The site on this target, a secreted protein from Caridea, the group that includes many shrimp, sets a mixed chemical problem. Its helices offer a greasy patch built from Met62, Trp97, Val101, Leu104 and Ile105, edged by polar residues such as Gln87, Gln90 and Thr91. Beside the patch, a loop exposes Phe65 next to Gly66. A binder has to cover the oily surface without leaving the polar edge poorly matched.

Target sequence: MKPATLFVVFLCLMGASAQRRRTLESYFDSRKNIEKLIDCFVGVQACTAVEQKIKDQAIATMSNFGQCPVTHCKTQKEREDMQKSMQLLQTKYPDLWNRLVGALILGIDFGRK

The binder is an 85-residue helical miniprotein. Its helix 1 lies along the patch and the polar edge, while helix 3 reaches the loop.

Starting binder sequence: SDRAIREAIERLADGIAVLTIENDLRRIEELIEEGKKDEALMTIRSAERFIEKLLRSSNPRAVEFGREYLEIVEEMAEEVERRGQ

Structure prediction before any mutation:
């Protein structure tokens, strides 16, 4: 395989990685998207199957010192997306982060309510 | 049982503290670079509250995180004060 061919393949891989990052940030550009997800987390609205998976991954991440375990995030992409999502939530929507944290801690302490 | 529930709560609280401190550390670095002394000090005090929670954890790994974060925050606080002199 010639060096120029390897260079082109490398550039394509880098472009795909940058495109993936923009997609996650684009999702976080809509406060409504995040509010819907948080409503599911805190029990205001039922979770879809996809939302439930994200909730399970987030709880596992918070219970593992901010690192999503392989049991819940089986790919590197899933682990990176969860890490970036936690960062984006805290920086872009600190009020929704606080709502999530309060509901999770309150729900466990008063889970019988 | 009740013990299992309390341990799960502590693990969750420890992880939330770590995530909060990491966000605060990024913010403190930005504030120091921007010369915003008062905001940097307020954010340092916020991080210290979560560090204290880690230091009081029954989980030795959480205590270790707290000790490492405390060293970092103490260095940041000293830098903020040096720049204000």
């Amino acid at each position: 395989m010639k060096p120029a061919t390897l260079f082109v393949v490398f550039l394509c891989l880098m472009g795909a990685s940058a495109q993936r990052r923009r997609t996650l940030e684009s999702y976080f550009d809509s406060r409504k998207n995040i509010e819907k997800l948080i409503d599911c987390f805190v029990g205001v609205q039922a979770c879809t199957a996809v939302e439930q998976k994200i909730k399970d991954q987030a709880i596992a991440t918070m219970s593992n010192f901010g690192q999503c375990p392989v049991t819940h995030c089986k790919t590197q992409k899933e682990r990176e997306d969860m890490q970036k999502s936690m960062q984006l939530l805290q920086t872009k929507y600190p009020d929704l982060w606080n709502r999530l944290v309060g509901a999770l801690i309150l729900g466990i302490d008063f889970g019988r309510k | 049982s009740d013990r299992a529930i309390r341990e799960a709560i502590e693990r969750l609280a420890d992880g939330i503290a770590v995530l909060t401190i990491e966000n605060d550390l990024r913010r403190i670095e930005e504030l120091i670079e921007e010369g915003k002394k008062d905001e940097a000090l307020m954010t340092i005090r916020s991080a210290e509250r979560f560090i204290e929670k880690l230091l009081r954890s029954s989980n030795p790994r959480a205590v270790e995180f707290g000790r490492e974060y405390l060293e970092i925050v103490e260095e940041m606080a000293e830098e903020v004060e040096r720049r204000g002199q």

All structures and binding outcomes here are computed from models of the two proteins together; none is measured. Each candidate is compared with the working design, the best binder so far.

The first candidate makes one edit, leucine 19 to tyrosine. Leu19, in the middle of helix 1, packs against the target's Gly66, Met86 and Trp97, and its backbone hydrogen-bonds to the target's Gln90. The edit is computed to be strongly unfavorable, and the working design stays. The model gives no trustworthy placement for the variant, so its new contacts cannot be read. Tyrosine is larger and carries a polar hydroxyl, which may suit this packed spot poorly.

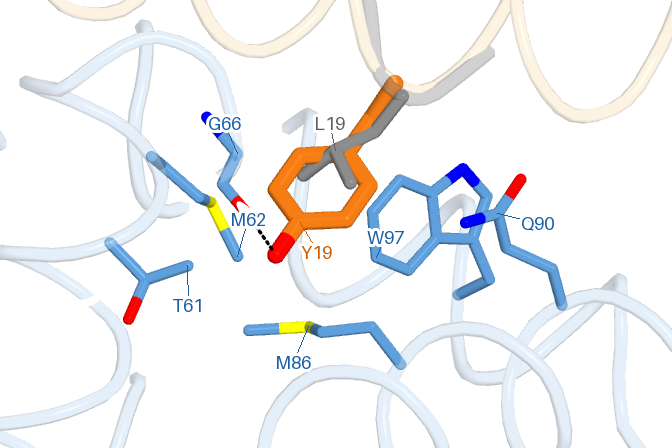
Leucine 19 to tyrosine on the binder, with target residues Met62, Gly66, Met86, Gln90 and Trp97; the old side chain is gray, the new one orange and the target blue. In every panel, a dashed line is a polar contact in that particular model; the description keeps to bonds found in a majority of the models.

The next candidate combines four helix 1 edits: isoleucine 9 to leucine, leucine 12 to isoleucine, isoleucine 16 to valine and leucine 19 to alanine. Ile9 has no steady contact. Leu12 packs on the target's Met62 and Leu104, Ile16 on Met62, Val101 and Ile105, and Leu19 sits as before. Together the edits are computed to be strongly unfavorable, so none is kept. No reliable pose emerges. Valine and alanine are smaller than what they replace, so lost greasy contact is a plausible cause, but the four effects cannot be separated.

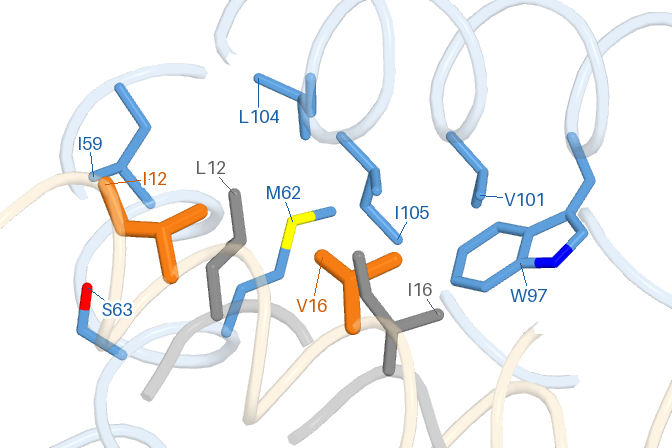
Leucine 12 to isoleucine and isoleucine 16 to valine, near target residues Met62, Val101, Leu104 and Ile105.

Now aspartate 14 to tryptophan, alone. Asp14, on helix 1, packs against the target's loop residue Phe65. An aromatic partner for an aromatic residue sounds attractive, yet the edit is computed to be strongly unfavorable, and Asp14 remains. The binder's position is no longer predicted with confidence. Tryptophan is far bulkier than aspartate, and the space here may not admit it.

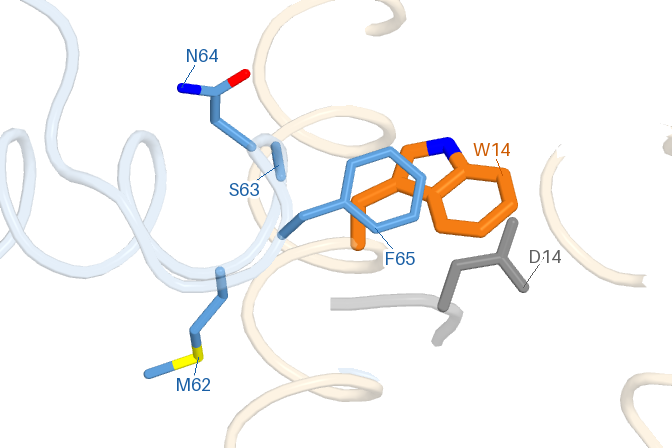
Aspartate 14 to tryptophan, laid onto the earlier design's pose, with target residues Met62, Ser63, Asn64 and Phe65.

Another candidate pairs glycine 15 to phenylalanine with arginine 61 to tryptophan. Gly15, on helix 1, only brushes the target's Met62 and Phe65; Arg61, on helix 3, packs on Phe65. The pair is computed to be strongly unfavorable, and the working design is unchanged. With no dependable pose, there are no new contacts to compare. Both edits add large aromatic rings, so crowding is a reasonable suspicion, though either could be responsible.

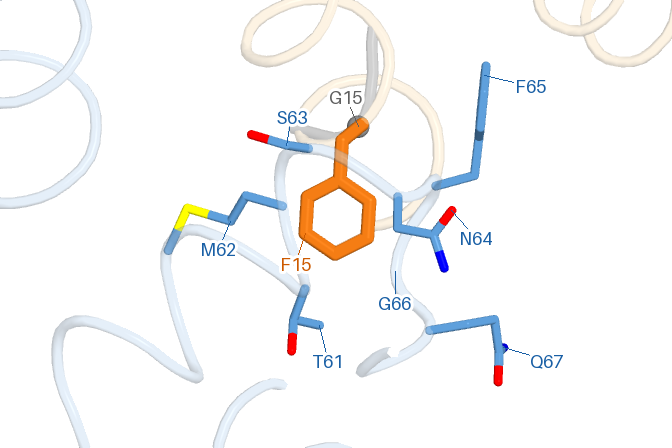
Glycine 15 to phenylalanine, laid onto the earlier design's pose, with target residues Met62, Phe65 and Gly66.

Arginine 11 to tryptophan and leucine 19 to glutamate come together next, both on helix 1. Arg11 lightly touches the target's Met62 and Ser63, while Leu19 holds its packing against Gly66, Met86 and Trp97. This candidate is computed to be strongly unfavorable and is set aside. The modelled interface is too uncertain to read. A charged glutamate in place of a greasy leucine probably costs something, but the tryptophan's share is unknown.

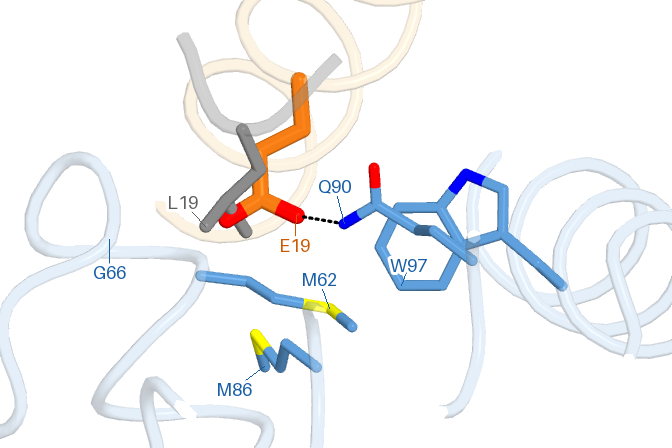
Leucine 19 to glutamate, with target residues Met62, Gly66, Met86, Gln90 and Trp97.

Glycine 15 to tyrosine is tried by itself. The glycine has no side chain and makes only light contact with the target's Met62 and Phe65. The edit is computed to be strongly unfavorable, and Gly15 stays. Again the pose cannot be trusted. Here the effect belongs to one edit, and the likeliest reason is size: a large side chain appears where there was none.

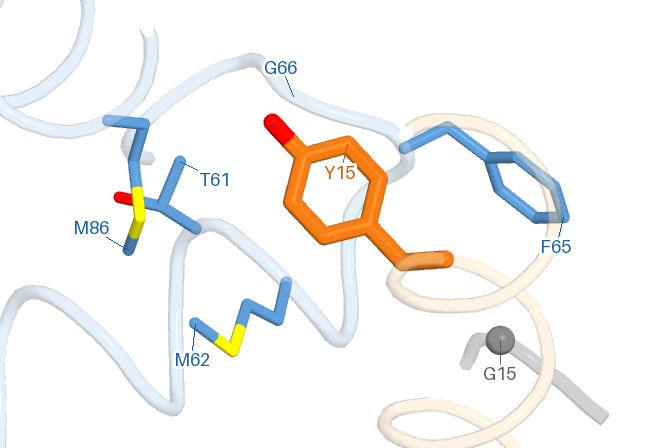
Glycine 15 to tyrosine, with target residues Met62, Phe65, Gly66 and Met86.

The same glycine 15 to tyrosine returns with isoleucine 28 to leucine, farther along helix 1. Gly15 has its light contacts with Met62 and Phe65; Ile28 has no steady contact with the target. The combination is computed to be strongly unfavorable, leaving the working design as it is. No confident interface appears. Tyrosine 15 alone fares just as poorly, so the leucine offers no visible rescue.

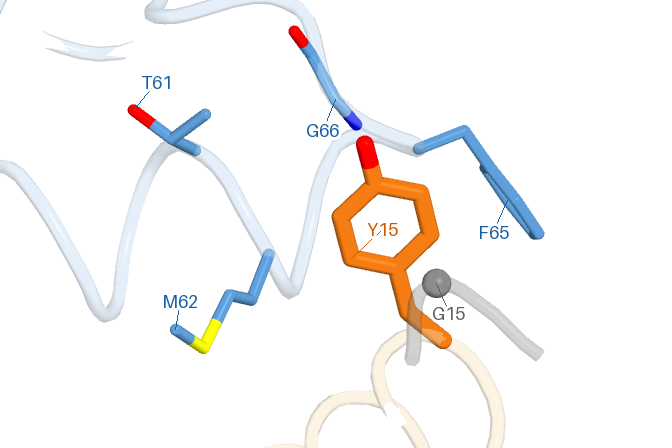
Glycine 15 to tyrosine in the candidate that also changes isoleucine 28, with target residues Met62, Phe65 and Gly66.

A single edit follows: leucine 12 to methionine. Leu12 packs on the target's Met62 and Leu104. The change is computed to be favorable, and it enters the working design. Met12 now packs on Leu104 and Ile105. Methionine stays greasy but is longer and unbranched, which may let it fit this patch better.

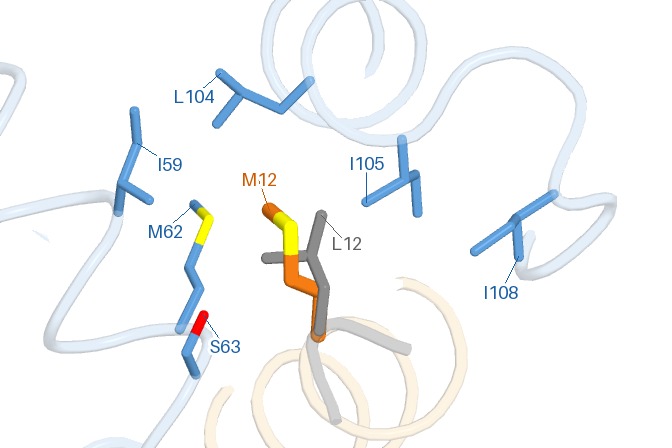
Leucine 12 to methionine, with target residues Met62, Ser63, Leu104, Ile105 and Ile108.

On the Met12 background, arginine 26 to threonine is joined by arginine 61 to leucine. Arg26, on helix 1, packs on the target's Gln87, and Arg61 packs on Phe65. The pair is computed to be unfavorable, so both arginines remain. Leu61 keeps its contact with Phe65, but Thr26 only grazes Gln87. Threonine's shorter reach may contribute, although the pair does not isolate it.

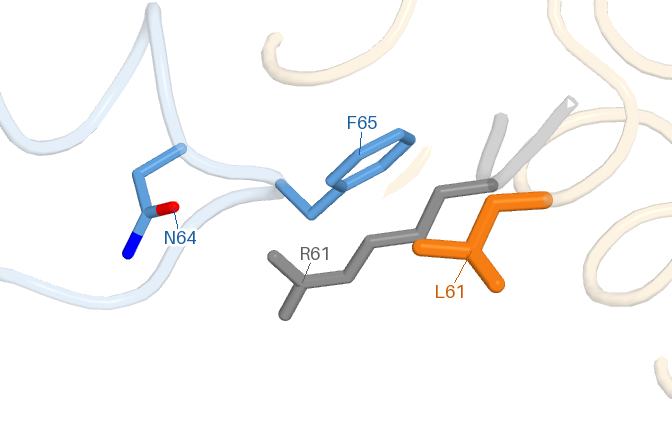
Arginine 61 to leucine, with target residues Asn64 and Phe65.

Glycine 15 to aspartate tests a smaller, charged side chain. In the working design Gly15 lightly touches the target's Met62, Phe65 and Gly66. The edit is computed to be strongly unfavorable and is not kept. The placement becomes unreliable. Aspartate brings both bulk and charge beside greasy residues, and either may hurt.

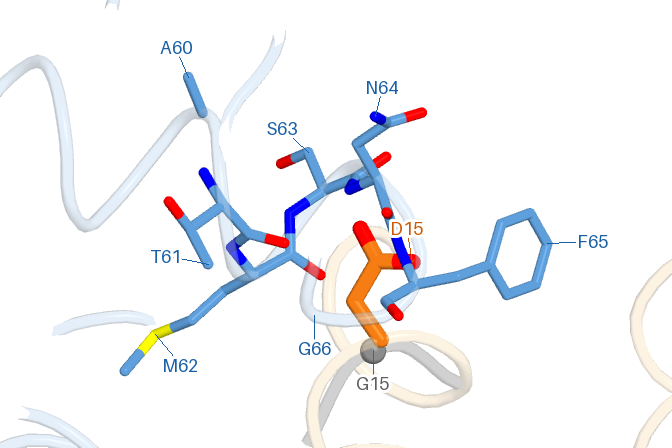
Glycine 15 to aspartate, laid onto the earlier design's pose, with target residues Met62, Ser63, Phe65 and Gly66.

Four edits arrive together: isoleucine 16 to leucine, alanine 17 to asparagine, lysine 53 to histidine and arginine 61 to phenylalanine. Ile16 packs on the target's Met62, Val101 and Ile105, and Arg61 on Phe65. Ala17 on helix 1 and Lys53 on helix 2 make no steady contact. The set is computed to be strongly unfavorable, and the working design holds. Without a credible pose, the contacts cannot say which edit matters.

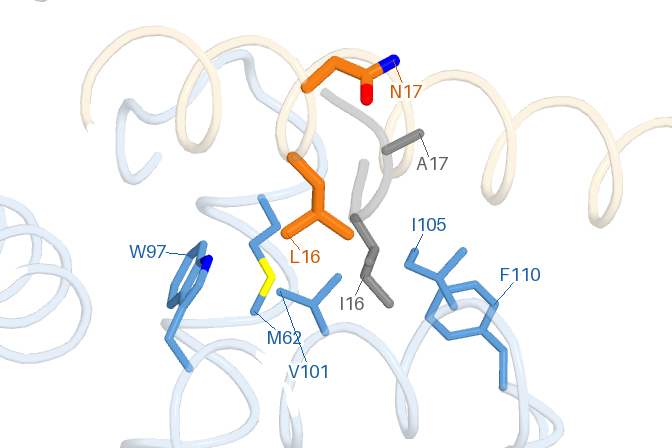
Isoleucine 16 to leucine and alanine 17 to asparagine, with target residues Met62, Trp97, Val101 and Ile105.

The next set is alanine 17 to arginine, arginine 26 to aspartate, lysine 53 to tryptophan and asparagine 59 to histidine. Arg26 packs on the target's Gln87; Asn59, in a loop, brushes Phe65; the other two touch nothing steadily. The set is computed to be unfavorable and is dropped. Yet Asp26 hydrogen-bonds to Gln87 and His59 packs on Phe65, while positions 17 and 53 still lack contacts. The contacts do not explain the loss.

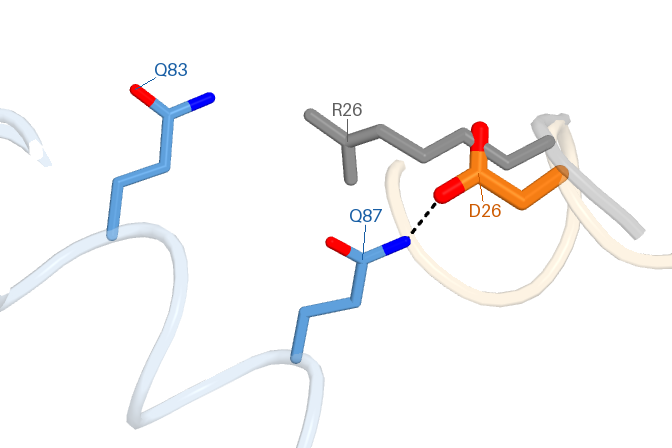
Arginine 26 to aspartate, with target residues Gln83 and Gln87.

Asparagine 23 to tyrosine is paired with arginine 61 to tyrosine. Asn23, on helix 1, packs on the target's Gln90, and Arg61 on Phe65. The pair is computed to be unfavorable, so neither tyrosine is carried forward. Tyr23 actually spreads over Gln87, Gln90 and Thr91, and Tyr61 still packs on Phe65. More contact does not bring a better prediction here, and the contacts don't show why.

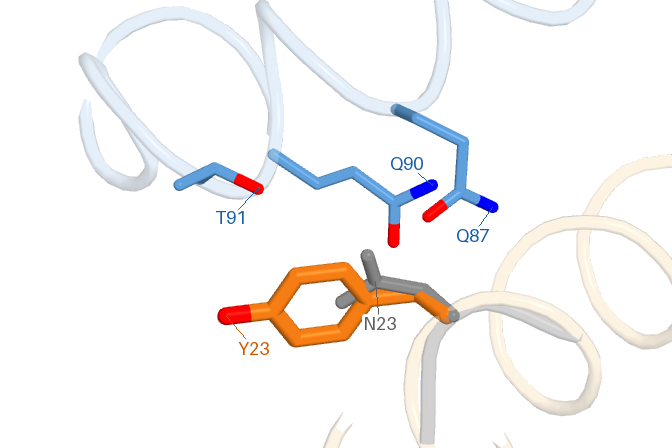
Asparagine 23 to tyrosine, with target residues Gln87, Gln90 and Thr91.

Two helix 1 edits come next: isoleucine 5 to glutamate and valine 18 to isoleucine. Ile5 has no steady contact; Val18 packs on the target's Phe65. The pair is computed to be favorable, and both join the working design. Glu5 lightly meets Ile108 and Gly111, and Ile18 still packs on Phe65. Asn59 gains packing on Phe65, while Asp14 and Ala62 lose theirs. Isoleucine's slightly larger greasy surface may help, but the credit is shared.

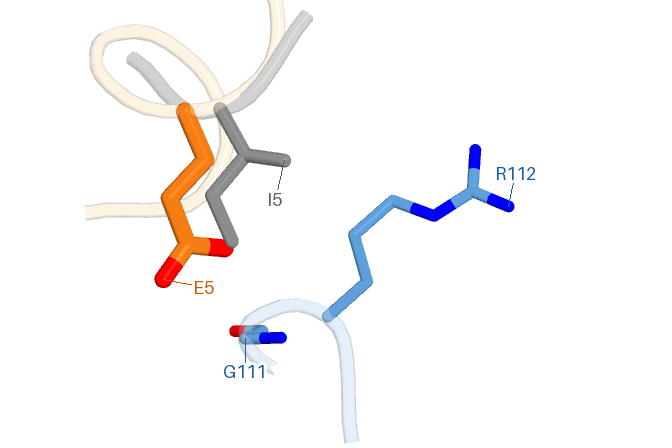
Isoleucine 5 to glutamate, with target residues Gly111 and Arg112.

Threonine 20 to glutamine is then combined with arginine 61 to glutamate. Thr20, on helix 1, lightly touches the target's Gln90 and Trp97; Arg61 packs on Phe65. The pair is computed to be neutral, and the working design stays put. Gln20 packs on Trp97 and hydrogen-bonds to it, and Glu61 still packs on Phe65, but binder Ile9 loses its packing on Ile108. Gains and losses may roughly cancel.

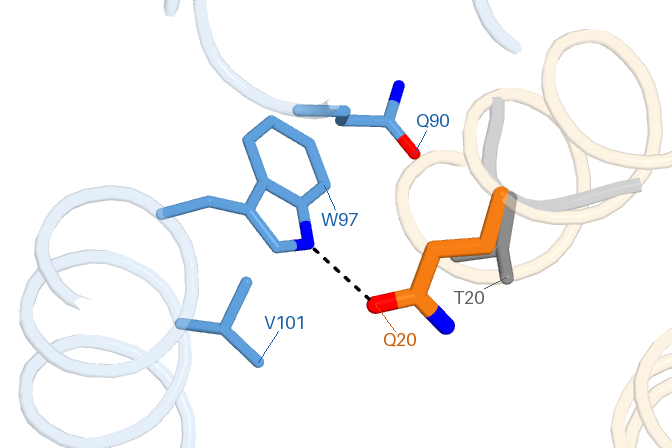
Threonine 20 to glutamine, with target residues Gln90, Trp97 and Val101.

Threonine 20 to glutamine reappears with glutamate 22 to asparagine, arginine 49 to glycine and the binder's own phenylalanine 65 to arginine. Thr20 lightly touches Gln90 and Trp97. Binder Phe65, on helix 3, packs on target Phe65, while Glu22 and Arg49 have no steady contact. The set is computed to be favorable, and all four edits are carried forward. Gln20 packs on Trp97; binder Arg65 only skims target Phe65. Arg26 gains a hydrogen bond to Thr91 and Ala62 packs on Phe65, while Ile9 and Asn59 lose packing. Glutamine's longer side chain may help cover Trp97, but no single edit earns the credit.

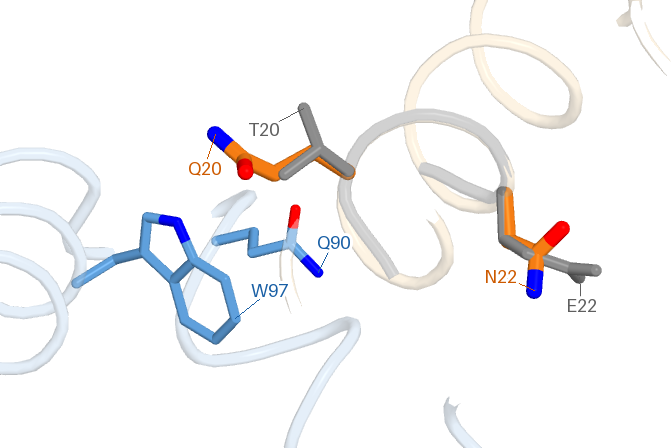
Threonine 20 to glutamine and glutamate 22 to asparagine, with target residues Gln90 and Trp97.

The next candidate changes arginine 11 to glutamine, methionine 12 to leucine, alanine 13 to methionine and glycine 15 to methionine. Arg11 brushes the target's Met62 and Ser63, Met12 packs on Met62, Ser63 and Ile105, Ala13 brushes Ile105, and Gly15 lightly meets Met62, Phe65 and Gly66. The set is computed to be strongly unfavorable, and the working design stands. No stable placement is predicted. Added bulk at positions 13 and 15 is a plausible cause, but the edits are not separated.

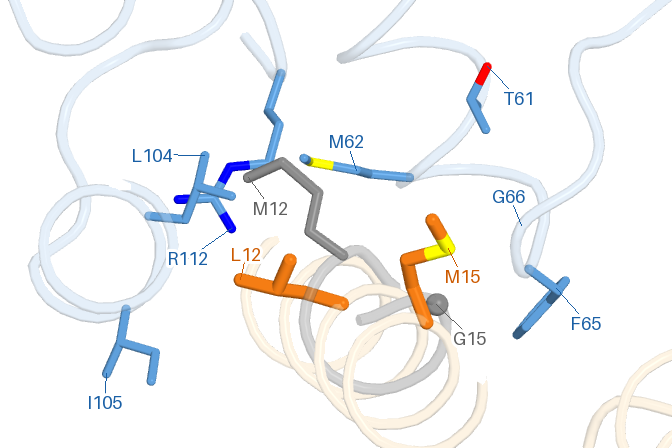
Methionine 12 to leucine and glycine 15 to methionine, with target residues Met62, Phe65, Gly66, Leu104 and Ile105.

The overall best is therefore the working design with methionine 12, glutamate 5, isoleucine 18, glutamine 20, asparagine 22, glycine 49 and arginine 65. Compared with the start, it is computed to be strongly favorable, with a confidently modelled interface.

Final binder sequence: SDRAEREAIERMADGIAILQINNDLRRIEELIEEGKKDEALMTIRSAEGFIEKLLRSSNPRAVERGREYLEIVEEMAEEVERRGQ

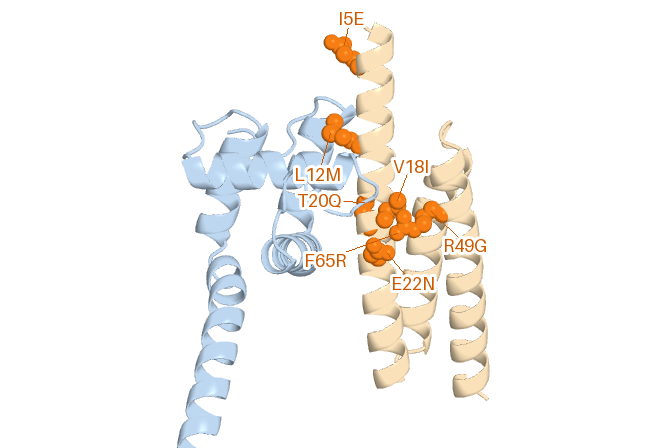
The whole final complex, target pale blue and binder pale orange, with the side chains that differ from the start as orange spheres.

What does this target want from a binder? The predictions favor a greasy strip on helix 1. Position 12 needs a flexible, oily side chain, and methionine is the clearest single improvement over leucine. Isoleucine 16 covers Met62, Val101 and Ile105; valine and leucine there appear only in unfavorable groups, so its preference is likely but unproven. Leucine 19 is best kept: tyrosine alone is strongly unfavorable, and alanine and glutamate fare no better in company.

Position 15 should remain glycine, since tyrosine and aspartate each fail alone in the predictions. Position 14 should not take tryptophan. Near target Phe65, isoleucine 18 sits in a favorable pair, while position 61 keeps its contact as arginine, leucine, tyrosine or glutamate, so contact there is a weak guide.

Along the polar edge, the predictions favor keeping asparagine 23 and arginine 26, which meet Gln90, Gln87 and Thr91, though their replacements were never tested alone. Glutamine 20 is a promising partner for Trp97, neutral in one combination and favorable in another. Above all, avoid adding bulk where helix 1 runs close to the target, and do not assume that more contacts mean stronger predicted binding.